The starting design was a 78-residue minibinder that sat with its second and third helices against a loop-rich face of the target, the doublecortin domain of the serine/threonine-protein kinase GL21140 from Drosophila persimilis.

Target sequence: HRIKFYRNGDRFYPGITIPVSNERYRSFESLYEDLTRLLEENVKIPGAVRTIYDMVGKKITALEELEDGQSYVCSCNNENFKKVDYN

Starting design: SKIIIRRLKKIVFIYLNIIFYYIDKGENEEAMKYIKELHHKTQNPILSLEGKGKISKEDKIYFDSIDEYLLSIYKKLQ

Here is the predicted structure of the unmutated complex.
Amino acid sequence: HRIKFYRNGDRFYPGITIPVSNERYRSFESLYEDLTRLLEENVKIPGAVRTIYDMVGKKITALEELEDGQSYVCSCNNENFKKVDYN
Amino acid sequence: SKIIIRRLKKIVFIYLNIIFYYIDKGENEEAMKYIKELHHKTQNPILSLEGKGKISKEDKIYFDSIDEYLLSIYKKLQ
């Protein structure tokens, strides 16, 4: 699966598309850790990625919920989902 | 706290002056750089305050409006 991840509330960051599979990530936590590292290279984030939302603010809790070609939003710390026009 | 909000509003004021200085000079790439920098300086503190419920409705509207304004300028400069 190829999946795009945005930074919560960041309308200027175009997101990052990465391959997501059980071979690449053995747990949802390992995906969070990788996203934290990738985002830190491109945007300022206040801490580690702790929540992934879909584009309407529904929390994603497992790798199996992620759909190929879809976009998601990375939230850090105790942030609320911010609904903006991402891209 | 109100100290953080006041500091952020001052940062918005300073950066908007810099942004329009570069727009007036026709230096769009430099203006766009400062637009992104302003967004990144304000967004994380505001998201933190929003998550803690420590931002007034009026201040949230202000910063949301600034974010939309910055995007509109950014698109015009591209």

Binder residues I35, K36 and H39 on helix 2 and L71 and Y74 on helix 3 gathered around target F12. Nearby, binder H40 hydrogen-bonded to target D10, and binder D67 formed a salt bridge with target R11. Binder N44 met target R7, K44 and P46, while binder L47, E50 and D64 converged on target K82.

All structures and outcomes were computed rather than measured, with each effect judged by comparing predicted interfaces. Every mutant was built on and compared with the best design so far, called the baseline.

## Mutant 1: L47Y and G51L

L47Y and G51L enlarged two residues on helix 2. Binder L47 had rested against target E79 and K82, and G51 had only grazed target N78 and N80. The mutant ranked far lower than the starting design and was discarded. It could not be placed reliably on the target, so its contacts were uncertain. Crowding was a plausible cause, but either substitution could have been responsible.

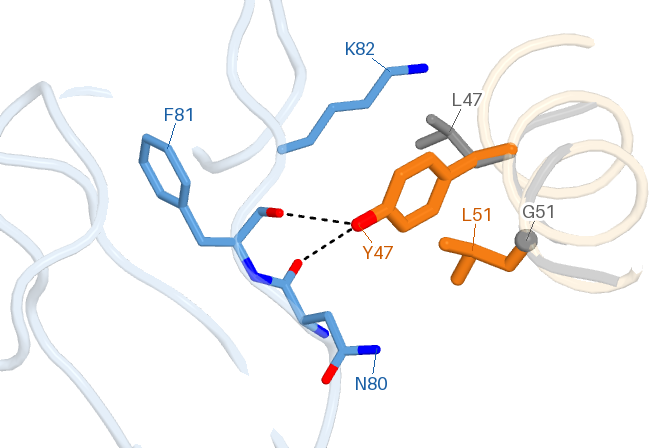
L47Y and G51L near target N80, F81 and K82, with the old binder overlaid on the new pose, old side chains in gray, new ones in orange and target residues in blue. Each close-up shows one of several predicted models, with close polar atoms joined by dashes; the text follows the consensus of the predictions, so the two can differ.

## Mutant 2: G51A

G51A added a methyl group to the helix 2 glycine that lightly touched target N78 and N80. Predicted binding was improved, and this mutant became the baseline. A51 packed against target N78. Elsewhere, binder H40 gained contact with target K44 and binder Q43 hydrogen-bonded to target K82, while binder E50 lost its bonds to target N80 and K82. Alanine probably filled a small gap, and it may also have steadied the helix, which glycine tends to loosen.

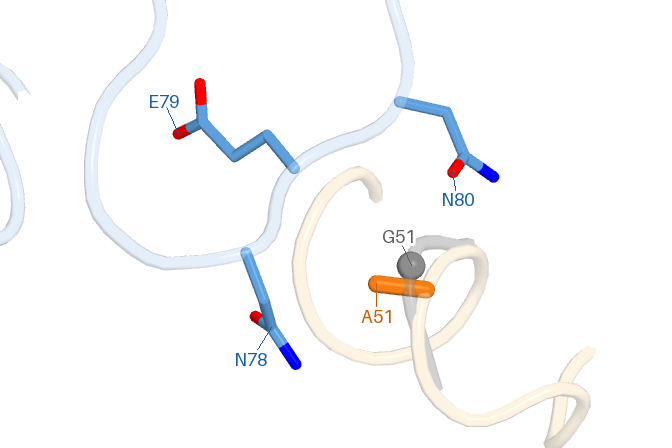
G51A beside target N78, E79 and N80.

## Mutant 3: E68K and L71Y

On helix 3, E68K reversed the charge of a glutamate that had paired with target R11 in the baseline, and L71Y replaced a leucine lying against target R11 and F12. The mutant ranked higher, and both substitutions were carried forward. K68 retained contact with R11 without a salt bridge, and Y71 touched the same residues as the leucine had. A broad aromatic ring may have suited the flat arginine and phenylalanine groups better, although the two substitutions were not tested separately.

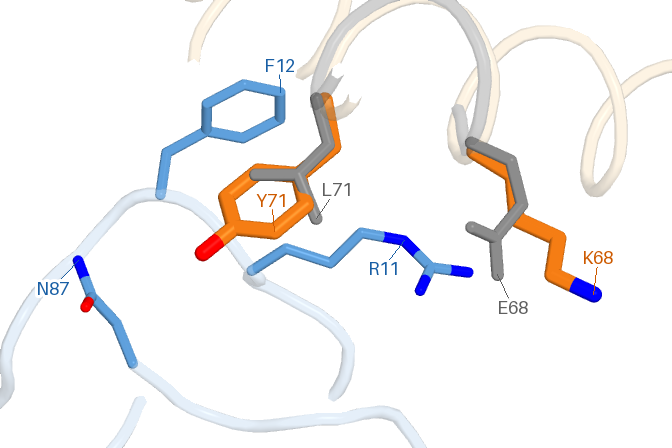
L71Y and E68K with target R11, F12 and N87.

## Mutant 4: K68E and Y74A

K68E restored glutamate where lysine had leaned on target R11, and Y74A removed a helix 3 ring that had contacted target F12. This mutant was expected to be a weaker binder, so the baseline was retained. E68 re-formed its salt bridge with R11, but A74 scarcely reached F12. The recovered charge pair apparently did not make up for the lost aromatic packing.

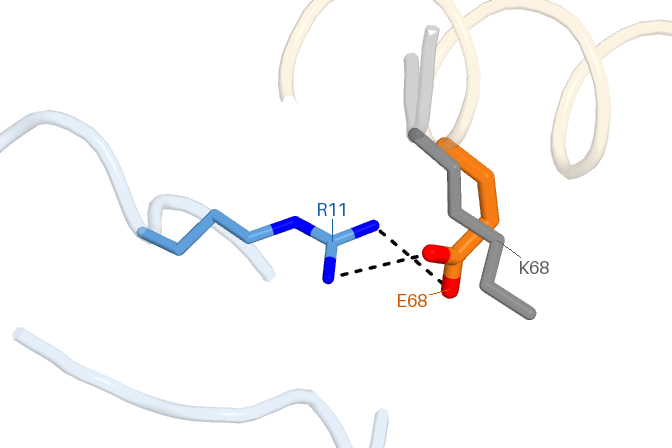
K68E next to target R11.

## Mutant 5: L47D

L47D put a short acidic side chain in place of the helix 2 leucine that lay against target E79 and K82. Predicted binding was sharply reduced, and the substitution was dropped. No dependable bound arrangement emerged. Leucine probably covered the nonpolar stems of these two charged residues, whereas aspartate offered little such surface and could have been repelled by E79.

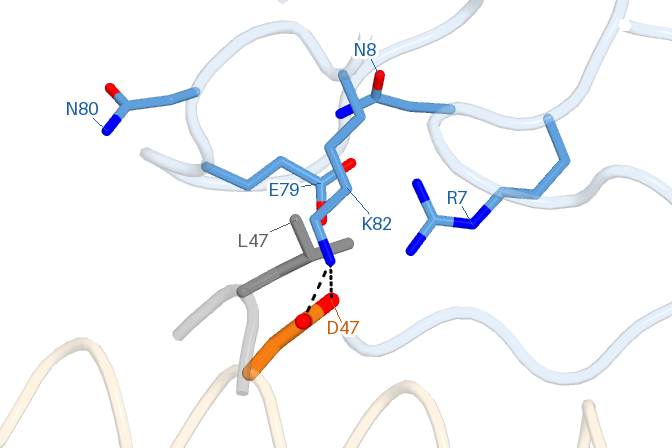
L47D among target R7, N8, E79, N80 and K82.

## Mutant 6: H40E and Q43M

H40E and Q43M altered neighbouring turns of helix 2. Binder H40 had hydrogen-bonded to target D10 and touched target K44, while binder Q43 had hydrogen-bonded to target K82. The mutant was expected to be a stronger binder and became the new baseline.

E40 only brushed target K44, but M43 settled against target R7 and D10. Binder H39 gained a hydrogen bond to target D10, and binder Y71 gained one to target N87. Target K82 regained its salt bridge with binder E50 and lost that with binder D64. Flexible methionine packing and the rearranged polar contacts plausibly outweighed the lost bonds, but the gain could be assigned only to the pair.

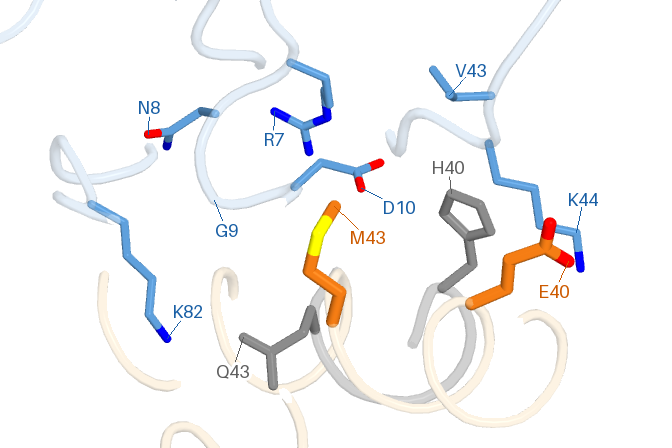
Q43M and H40E with surrounding target residues, including R7, D10, K44 and K82.

## Mutant 7: L47K and E50Q

L47K introduced a positive charge where leucine had contacted target E79 and K82, and E50Q neutralized the helix 2 glutamate paired with K82. The mutant ranked far below the baseline and was not kept. Its position on the target was too uncertain to assign contacts. Adding a positive charge and removing a negative one near K82 was probably unfavourable, and the loss of leucine packing offered an explanation shared with the earlier L47 mutants.

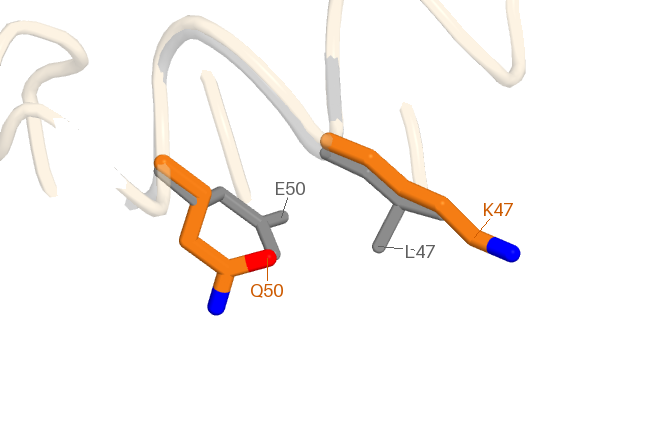
L47K and E50Q, with the old binder overlaid on the new pose and no target residue near enough to be drawn.

## Mutant 8: M43F and A51D

On helix 2, M43F replaced the methionine lying against target R7 and D10, and A51D replaced the alanine against target N78. Predicted binding was reduced, leaving the baseline in place. F43 kept the methionine's partners and also reached target G9. D51 hydrogen-bonded to the backbone of target N80 but brought its negative charge close to target E79.

Packing was also lost between binder H39 and target D10, binder N44 and target P46, and binder L47 and target K82. Charge repulsion, the bulkier ring or both may have unsettled the helix.

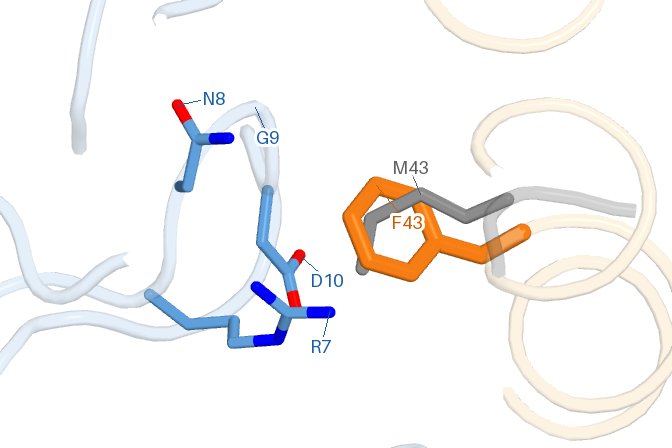
M43F beside target R7, N8, G9 and D10.

## Mutant 9: E40H and K60E

E40H returned histidine to a helix 2 position that had skimmed target K44, and K60E reversed a helix 3 charge with no persistent target contact. The mutant ranked lower, and neither substitution was adopted. H40 made only slight contact with target D10, without its earlier hydrogen bond, and E60 found no steady partner. Binder K36 lost contact with target F12, and binder K68 sat close to the like charge of target R11. These shifts did not clearly identify a cause.

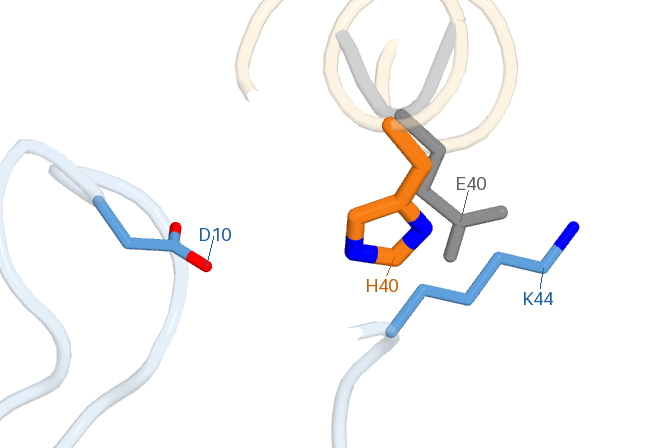
E40H with target D10 and K44.

## Mutant 10: D64E

D64E lengthened a helix 3 side chain that, in this baseline, formed a salt bridge with target R11. A weaker binder was predicted, so aspartate was retained. E64 kept the salt bridge, while binder K36 lost its packing against target F12. The shorter aspartate may have held its charge in place with less flexibility, but the local contacts did not explain the difference.

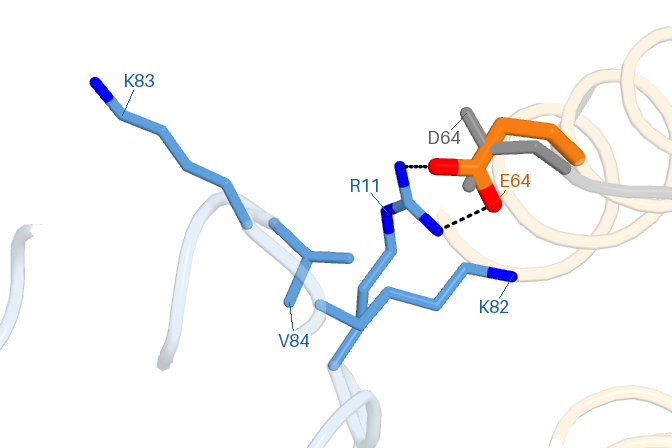
D64E near target R11, K82, K83 and V84.

## Mutant 11: D67Y and K68W

D67Y and K68W placed large aromatic residues on helix 3, where D67 had formed a salt bridge with target R11 and K68 had packed against it. Predicted binding was greatly reduced, and the baseline stood. Neither ring made more than glancing contact with R11. Binder D64 switched its salt bridge from R11 to target K82, and binder H39 lost its hydrogen bond to target D10. The arginine was thus stripped of its acidic partners, which probably contributed to the decline.

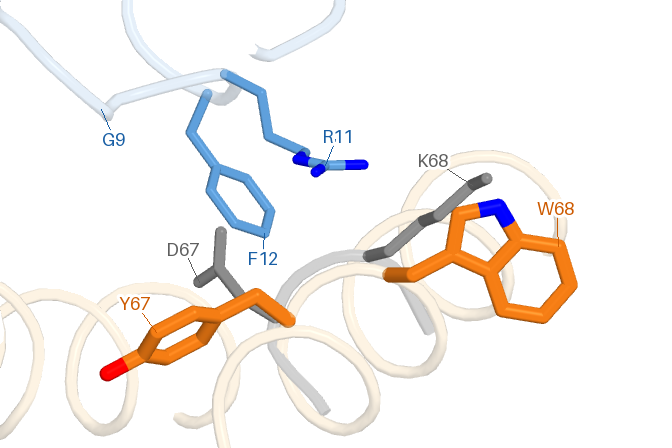
D67Y and K68W with target G9, R11 and F12.

## Mutant 12: Y71A and Y74A

Y71A and Y74A truncated the helix 3 tyrosines that lay against target F12. Y71 had also contacted target R11 and hydrogen-bonded to target N87. The mutant was expected to be a much weaker binder and was set aside. No reliable placement on the target was obtained. Losing both rings presumably dismantled one side of the pocket around F12.

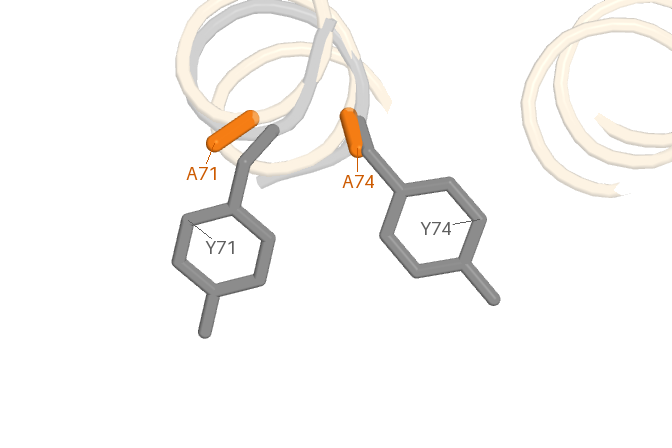
Y71A and Y74A, with the old binder superimposed on the new pose and no target residue within drawing range.

## Mutant 13: N44M and Y71A

N44M replaced the helix 2 asparagine that had hydrogen-bonded to target R7 and the backbone of target K44 while touching target P46. Y71A removed the ring that had engaged target R11, F12 and N87. This combination ranked far lower and was rejected.

Binder M44 packed along target K44, I45 and P46 without the asparagine's hydrogen bonds, and A71 reached only R11. A new salt bridge between binder E40 and target K44 did not compensate. Both the lost hydrogen bonds and the reduced cover of F12 may have mattered, in unknown proportions.

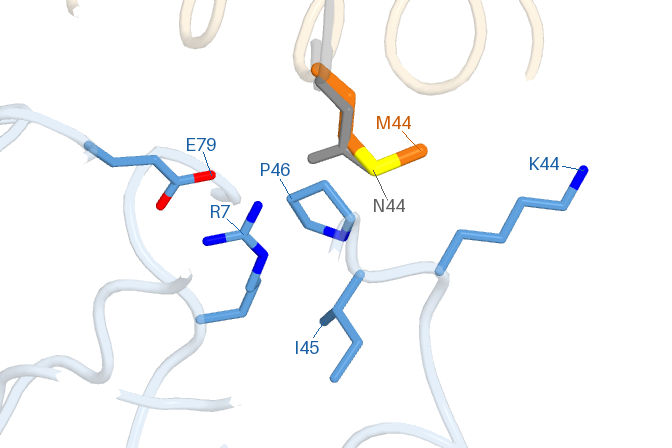
N44M among target R7, K44, I45, P46 and E79.

## Mutant 14: I66L

I66L exchanged one hydrophobic residue for another at a helix 3 position with no lasting target contact. Predicted binding was essentially unchanged, and the baseline kept isoleucine. L66 likewise stayed out of the interface, which probably explained the tolerance. Binder D64 moved from target R11 to K82, and binder K36 again lost contact with target F12, suggesting that these shifts alone were poor explanations for the earlier declines.

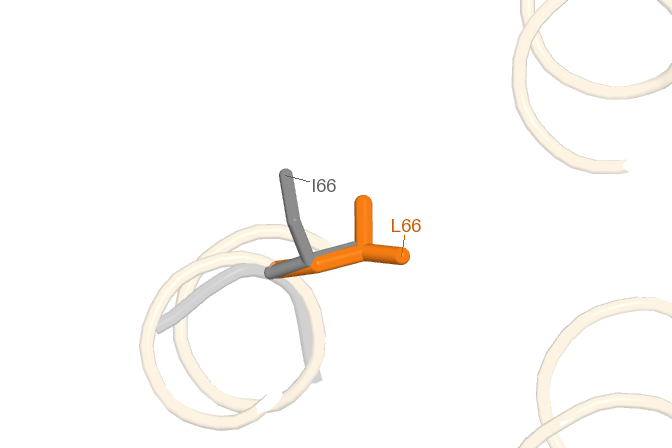
I66L, with no target residue close enough to be shown.

## Mutant 15: H39I and Y71V

H39I replaced the helix 2 histidine that had hydrogen-bonded to target D10 and packed against both it and target F12. Y71V shortened the residue contacting target R11, F12 and N87. The mutant ranked far lower and was not carried forward. The binder adopted a different pose, in which I39 touched F12 but not D10, and V71 touched R11 and F12 without bonding to N87. These branched aliphatic residues probably could not reproduce the flat surfaces and hydrogen bonds of the rings, although their separate effects were unresolved.

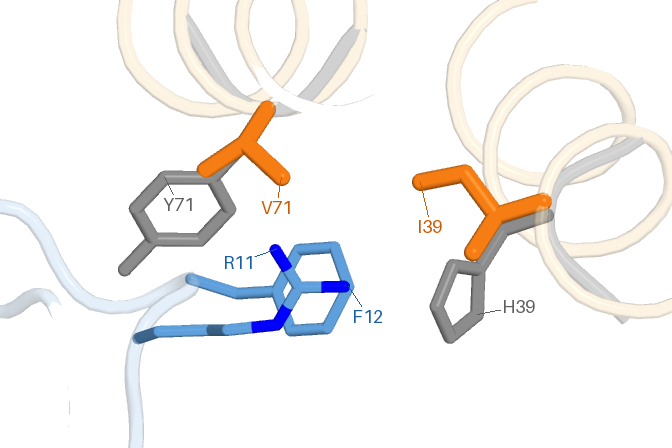
Y71V and H39I near target R11 and F12, with the old binder overlaid on the new pose.

## The final design and the target's preferences

Mutant 6 was the best design overall. It carried H40E, Q43M, G51A, E68K and L71Y and ranked far higher than the starting design.

Final design: SKIIIRRLKKIVFIYLNIIFYYIDKGENEEAMKYIKELHEKTMNPILSLEAKGKISKEDKIYFDSIDKYLYSIYKKLQ

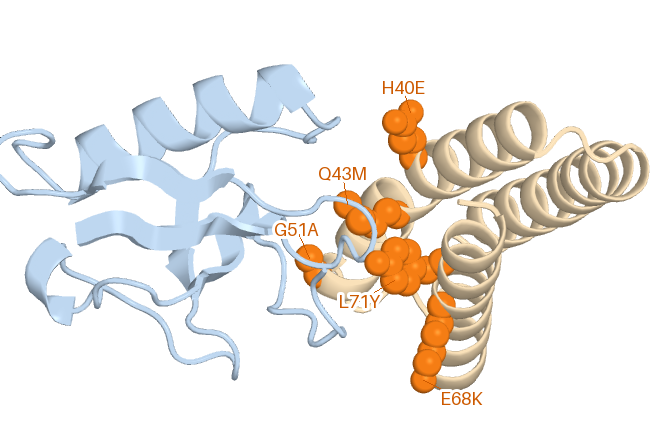
The whole final complex, with the target in pale blue, the binder in pale orange and side chains that differ from the start as orange spheres.

The predictions favoured a binder that enclosed target F12, using rings at H39, Y71 and Y74 alongside I35 and K36, and that met target R11 with the short acidic side chains of D64 and D67. They also favoured designs that preserved hydrogen bonds from binder H39 to target D10 and from binder N44 to target R7 and the K44 backbone. Along helix 2, the preferred combination placed a flexible methionine at 43 against target R7 and D10, leucine at 47 against target E79 and K82, glutamate at 50 opposite K82, and a small alanine at 51 against target N78.

The predictions disfavoured charged or bulkier replacements for binder L47, trimming the tyrosines around target F12, exchanging hydrogen-bonding residues for nonpolar ones at binder positions 39 and 44, and placing large rings at 67 and 68. Single substitutions directly supported leucine over aspartate at 47, alanine over glycine at 51 and aspartate over glutamate at 64. The other preferences rested on paired substitutions or modelled contacts and were less certain.